The target is an alpha/beta hydrolase fold protein from an unclassified Ruminococcus. The site spans several loops and short helical stretches, mixing exposed hydrophobic side chains with acidic and polar ones.

Target sequence: MKDGITKQYAVDEVKDTVKYMSNNADEYGIDSDNIFILGYSAGGYHAMAAALQLHKEGINVSGQILCYPFISDISEQYSELTDEQKKTIPPALFILAGDEPIGKGSPEYKSALDDNGIPTELITYDGALHGFIEENNPEYDKLHFHDSKSPEQEKMAGQTEDDIYAWIDKIIND

The starting binder was a nanobody (VHH): QVQLVETGGGLVQPGGSLRLSCTASGFTGSIFLMTWYRQAPGKQRELVAVIFVKNGNTNYTDSVRGRFTISRDNTKNMVYLQMNSLKPEDTAVYYCNVGSDPSWGQGTQVTVSS

Here is the predicted structure of the unmutated complex.
């Protein structure tokens, strides 16, 4: 079983992508001060872990967009930071799908960030099923692991995209 | 290919208990979580319980919290759902899943009726 090794490799891929984009921002016309990471479910865990590890290395993304993320041991990783590091983690937007159990760790982690002055928001879409955003994205038409594809779920996914862009605009203009 | 076999369903009266079991075989990737879903007639399948492999933490939908307990046996790739204080609204076919695998078993029917 490679659980710990597999998780670290996926986190390393996110970190390498952020570093590449930051180091090559001028070449690609990217504003290195406006790099956001987004993750769904397990990808949300990878995004959070990458943000914490990059932060320890002195590298910050502008924000994290966390859709019904697996919290797992993220709270423990955060608690191991210095007081100064805890207060400077990138802002976070949490998107939750109704009351499904995977996202229920998010309020506790959000509270820990809030207590340290990190800008956070949490939006819950009542009636949404776990996976509703990515499984109703036309670009991922064959994604069906969570059985969350339907016209009702697709409508909520579209509303979520609007909310994500509004949040990004708020972070960039602050 | 992952094969999932759910057992332990049945007919019970309100307030009763059932213990569901799930055997998972045939997987080759990492397992980071194990889950129980349920599907009531005319509704989409919904997640009701999760257990995270790394630290053993669990979470539940609000409607089952305090009544249902998910647990696992690492040595046998088994996951369980202990269901207590059952209510008519818990009536559904229950399915387990391991990680993000798209495979589904046949499920096990739970019917709560007086």

Numbering runs sequentially along each chain, without an antibody scheme. Nothing was measured, and all structures and binding outcomes are computational predictions.

## Design 1: G29K/S100W/P102A

The predicted affinity of G29K/S100W/P102A trailed far behind the starting design's. In CDR3, Ser100 and Pro102 had rested against target Phe145, while Gly29 in CDR1 had no stable partner. The variant could not be placed reliably, and no single change can be blamed.

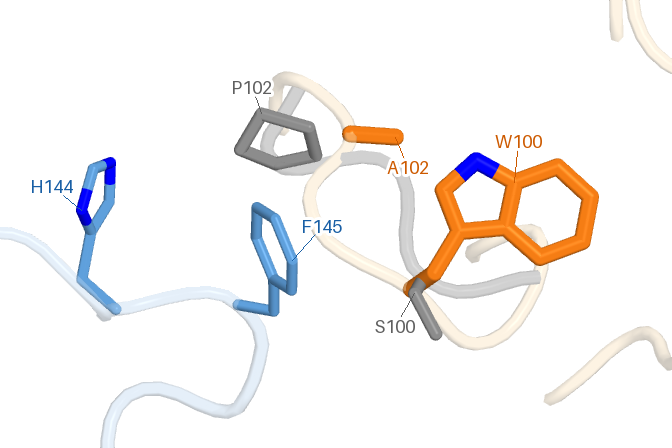
S100W and P102A overlaid on the earlier pose near target His144 and Phe145, with old side chains gray, new ones orange and target residues blue. Each close-up shows one of several predicted models, with close polar atoms joined by dashes; only those that persist from model to model count as bonds in the text.

## Design 2: I31T

The I31T variant showed poorer predicted binding. Ile31 in CDR1 had only grazed target Asp3, yet the smaller, polar threonine left the binding mode uncertain. So light a contact does not explain the loss.

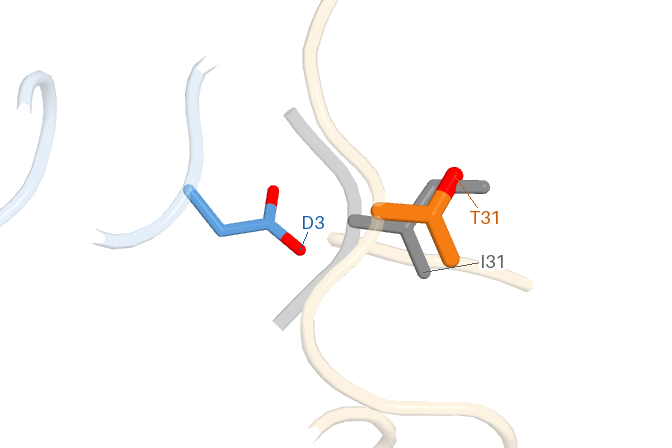
I31T overlaid on the earlier pose beside target Asp3.

## Design 3: K54Y/N59I/S100Y

K54Y/N59I/S100Y sharply reduced modelled target engagement. In CDR2, Lys54 had formed a salt bridge with target Asp73, and Asn59 had lain against target Pro101 and Lys104. Tyrosine cannot supply that charge pair, but with Ser100 also replaced and no dependable complex, the cause stayed open.

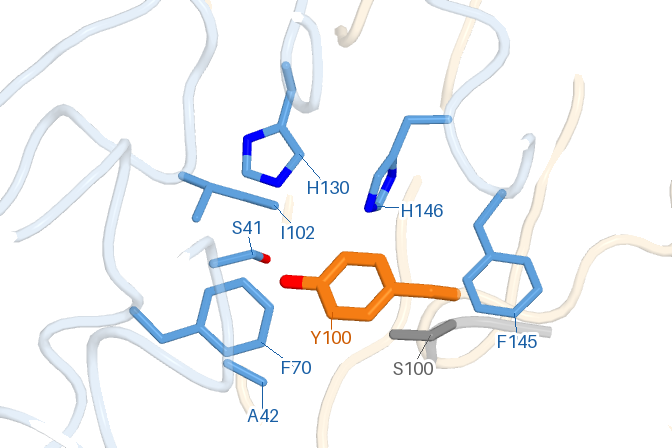
S100Y overlaid on the earlier pose among target Ser41, Ala42, Phe145 and His146.

## Design 4: F27W/L33M/V50T

The predicted grip of F27W/L33M/V50T loosened greatly. In CDR1, Phe27 had no lasting contact and Leu33 had touched target Phe70, while Val50 in CDR2 had covered target Pro101 and Ile102. No clear pose emerged. A hydroxyl on that nonpolar patch could be costly, though it was not tested alone.

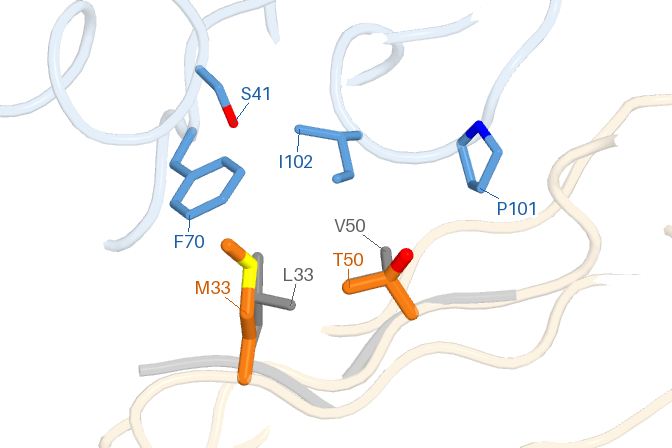
L33M and V50T overlaid on the earlier pose near target Phe70, Pro101 and Ile102.

## Design 5: V50F

The computed affinity with V50F fell far below the starting design's. Phenylalanine kept the position hydrophobic, but the nanobody no longer settled convincingly on the target. The space against target Pro101 and Ile102 probably suits valine's compact shape.

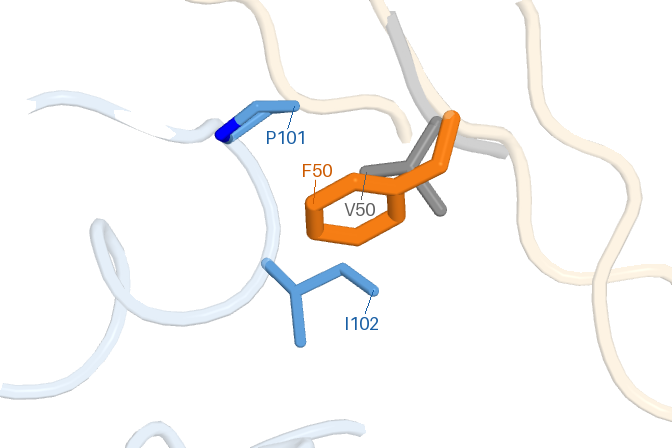
V50F overlaid on the earlier pose against target Pro101 and Ile102.

## Design 6: S100D

The S100D variant showed better predicted binding and became the best design so far. Ser100 had packed against target Phe145, whereas the aspartate merely brushed it. That lighter contact does not account for the gain.

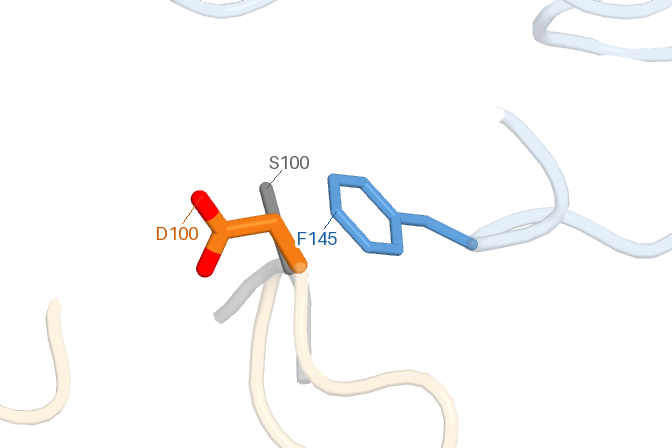
S100D beside target Phe145.

## Design 7: F52T

F52T, added to S100D, improved modelled engagement and was kept. Threonine at this CDR2 position still met target Phe70, so the aromatic ring appeared dispensable. Binder Phe32 picked up target Ala42, and framework Arg45 traded its salt bridge with target Asp147 for a backbone hydrogen bond. The smaller residue may have let the nanobody reseat.

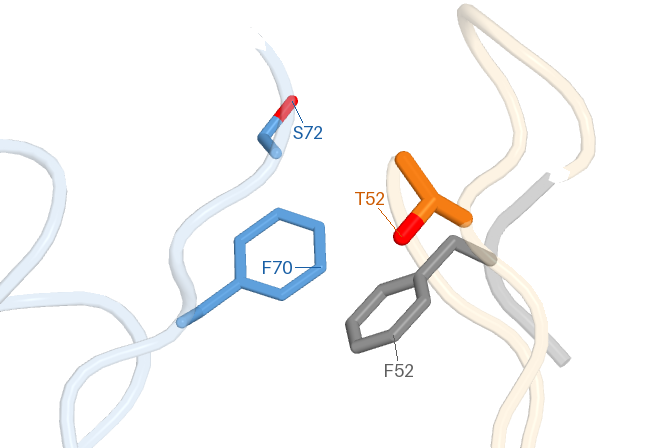
F52T near target Phe70 and Ser72.

## Design 8: L33I

The predicted grip of the L33I variant loosened relative to S100D/F52T. Isoleucine still reached target Phe70, but binder Arg45 reverted to its salt bridge, and Lys54 stopped packing against target Asp73. Branching closer to the backbone may have shifted the fit.

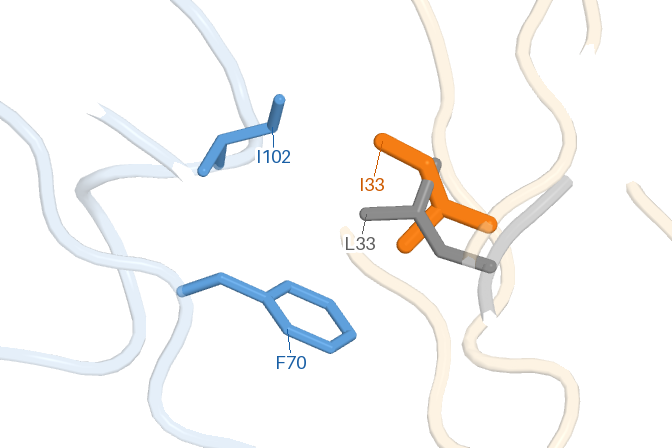
L33I near target Phe70 and Ile102.

## Design 9: N59W

The predicted affinity with N59W lagged far behind the best design so far. Asn59 had fitted against target Pro101 and Lys104, and tryptophan yielded no trustworthy pose. The large ring may simply not have fitted there.

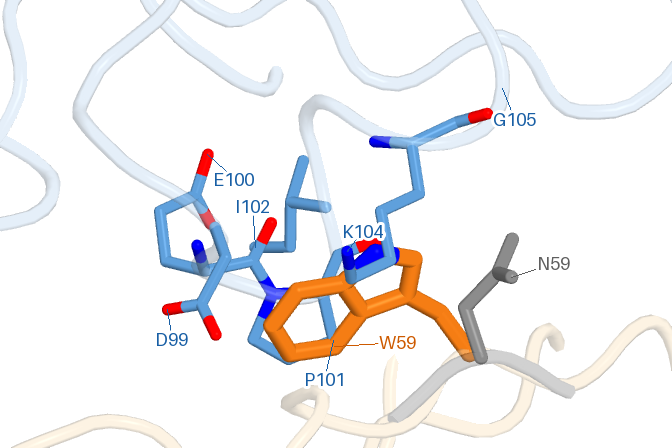
N59W overlaid on the earlier pose along target Asp99 to Gly105.

## Design 10: D100H

The D100H variant showed weaker computed binding. Histidine packed against target Ala42 and Phe145, where aspartate had only skimmed the latter. Framework Gln44 also gained a hydrogen bond to target Ser150, and Arg45 again swapped its backbone bond for the salt bridge. The extra contacts did not help, suggesting that a small carboxylate suited position 100 better than a ring.

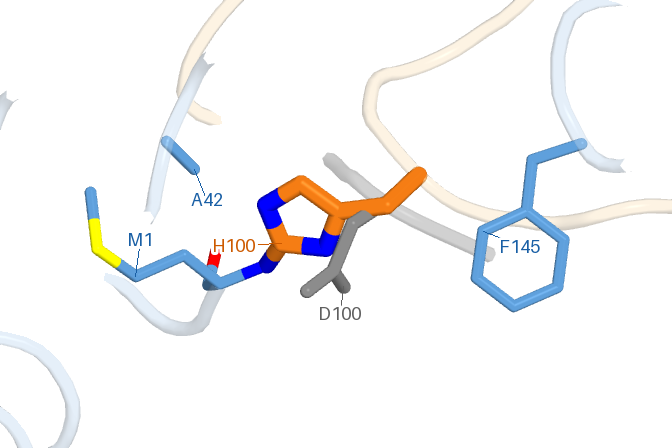
D100H near target Met1, Ala42 and Phe145.

## Design 11: V50P/D100L/P102R

V50P/D100L/P102R greatly reduced predicted engagement, and the complex was poorly defined. The changes removed Val50 from target Pro101 and Ile102 and altered two CDR3 residues bordering target Phe145. Proline can disrupt a strand and leucine lacks aspartate's polarity, but these effects could not be separated.

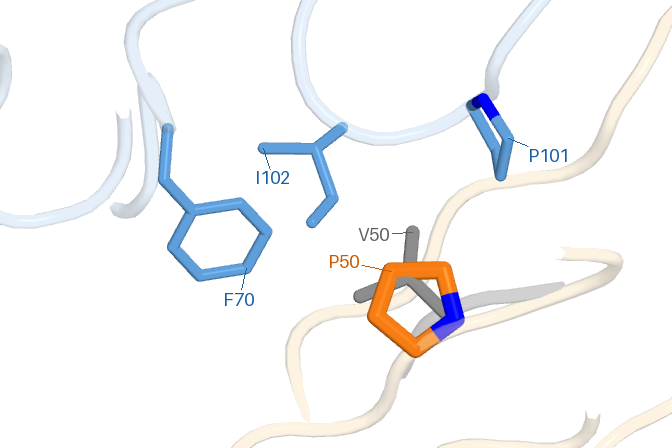
V50P near target Phe70, Pro101 and Ile102.

## Design 12: N59I

The modelled grip of the N59I variant slackened drastically, leaving no reliable pose. Isoleucine is much smaller than tryptophan, so bulk alone seems an incomplete explanation at this position. Asparagine's polar amide may suit the spot beside target Pro101 and the charged Lys104.

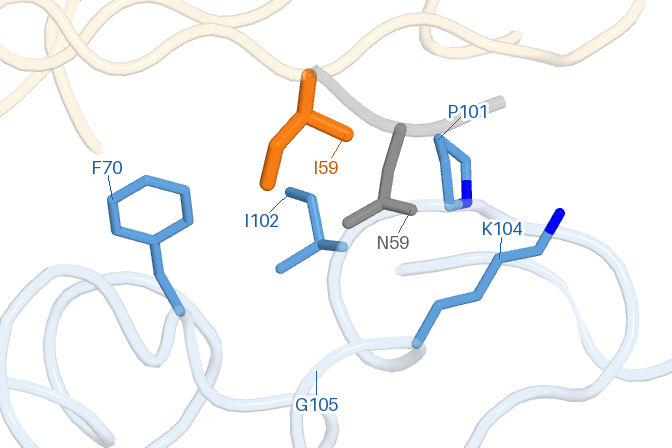
N59I near target Pro101, Ile102 and Lys104.

## Design 13: V50T/G99K/D101G

The expected affinity of V50T/G99K/D101G was far lower than that of the best design so far. Binder Gly99 and Asp101 had hardly reached target Phe145, but moving a glycine could reshape CDR3. Val50's hydrophobic contact with target Pro101 and Ile102 was also at stake. With the placement uncertain, either explanation remained possible.

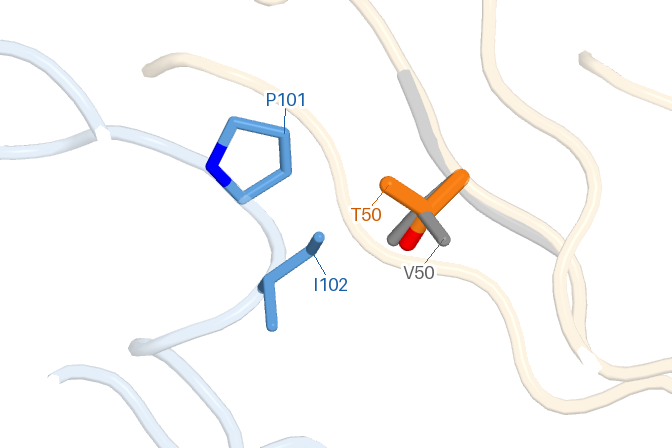
V50T overlaid on the earlier pose beside target Pro101 and Ile102.

## Design 14: G29V/F32L/L33F

The G29V/F32L/L33F variant showed stronger predicted binding, and these CDR1 changes joined S100D/F52T. Val29 reached target Thr6, where glycine had made no steady contact. Leu32 kept target Phe70 and exchanged Ala42 for Lys7. Phe33 spanned target Ala42, Phe70 and Ile102, where leucine had packed only against Phe70.

Elsewhere, framework Leu47 gained target Glu100, and binder Asp100 formed hydrogen bonds to target Ser41 and the backbone of Ala42. Broader hydrophobic coverage and a well-seated carboxylate plausibly helped, although no single change can take the credit.

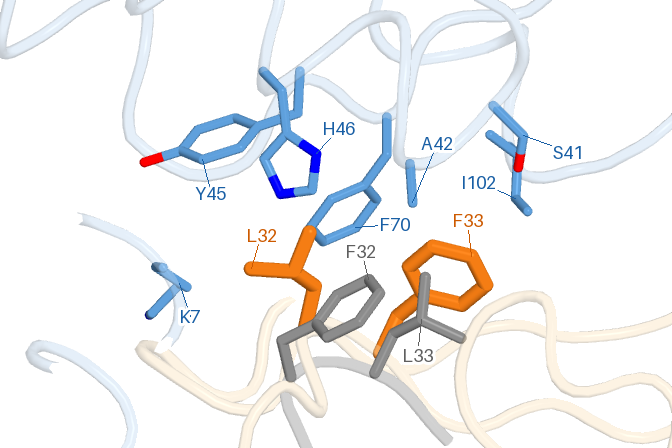
F32L and L33F among target Lys7, Ala42, Phe70 and Ile102.

## Design 15: V29S/S30R/D101Y

V29S/S30R/D101Y lowered computed engagement relative to the new best design. Ser29 lost valine's contact with target Thr6, and Arg30 found no stable partner, although Ser30 had lightly touched target Asp3 and Thr6. Tyr101, like the aspartate before it, only skirted target Phe145. Lost CDR1 packing is a reasonable but unproven cause.

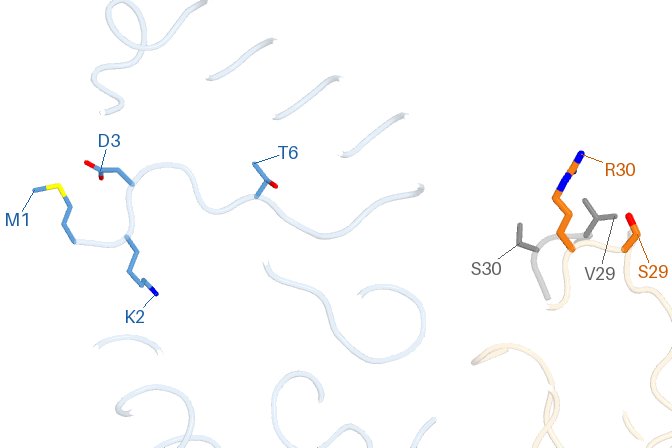
V29S and S30R near target Asp3 and Thr6.

## Design 16: V50P/N59K/D100Y

The predicted grip of V50P/N59K/D100Y loosened severely, with no credible pose. Binder Asp100 had been hydrogen bonding to target Ser41, His146 and the Ala42 backbone, a network tyrosine would struggle to reproduce. The variant also gave up Val50's packing and put a positive charge where Asn59 had met target Lys104. Any of these could have contributed.

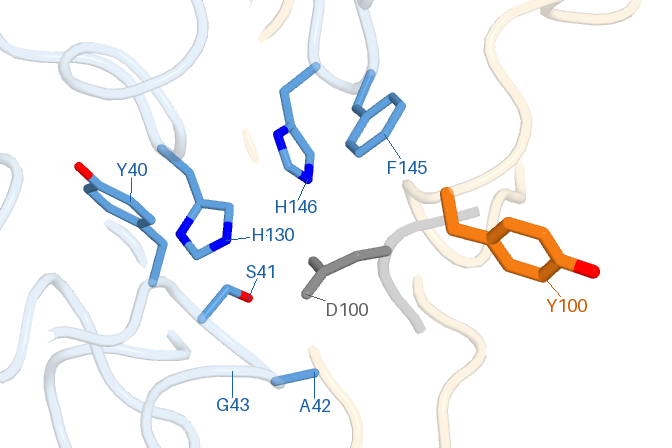
D100Y overlaid on the earlier pose among target Ser41, Ala42 and His146.

## Design 17: S30G

The predicted affinity with S30G roughly equalled that of the best design so far, and the change was not kept. Glycine made a backbone hydrogen bond to target Asp3 in place of serine's glancing contacts with Asp3 and Thr6. The serine side chain apparently contributed little.

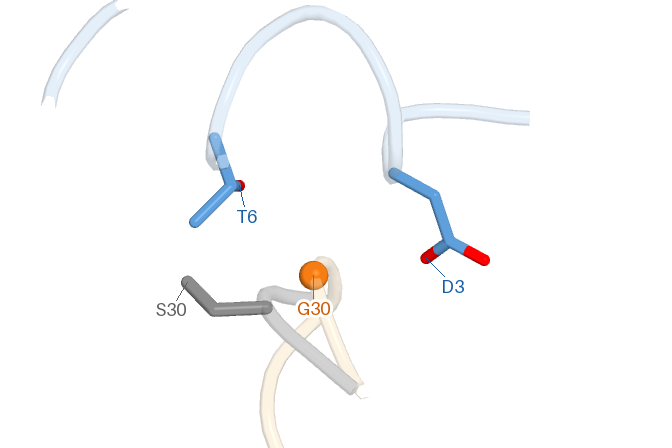
S30G beside target Asp3 and Thr6.

## The resulting nanobody

The best overall was design 14, carrying G29V/F32L/L33F/F52T/S100D. It was predicted to bind far better than the start, with moderate confidence in the modelled interface.

Final sequence: QVQLVETGGGLVQPGGSLRLSCTASGFTVSILFMTWYRQAPGKQRELVAVITVKNGNTNYTDSVRGRFTISRDNTKNMVYLQMNSLKPEDTAVYYCNVGDDPSWGQGTQVTVSS

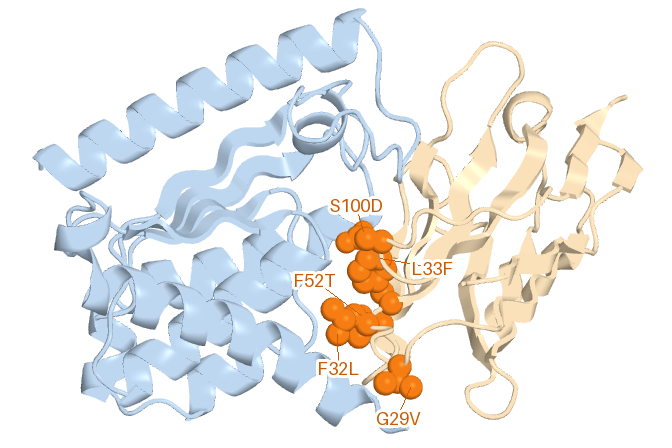
The final complex, with the target pale blue, the binder pale orange and the changed side chains as orange spheres.

## What this target wants

The predictions favor hydrophobic coverage of target Phe70, Pro101 and Ile102, provided by binder Leu32, Phe33, Leu47 and a compact Val50. Threonine at 52 was preferred over phenylalanine, and Val29 extended the packing to target Thr6, though its support came only from combined changes.

They also favor a small acidic side chain at binder position 100, facing target Ser41, Ala42 and His146, and asparagine at 59 beside target Pro101 and Lys104. Binder Lys54 and Asp62 formed salt bridges with target Asp73 and Lys104, respectively, while Gln44, Arg45 and Trp104 held the target loop from Phe145 to Lys149. None of those five was tested alone.

The predictions argue against phenylalanine at binder position 50, tryptophan or isoleucine at 59, histidine at 100, isoleucine at 33 and threonine at 31. Every variant that replaced Val50 or Asn59 fared far worse, so those two look the safest to leave alone.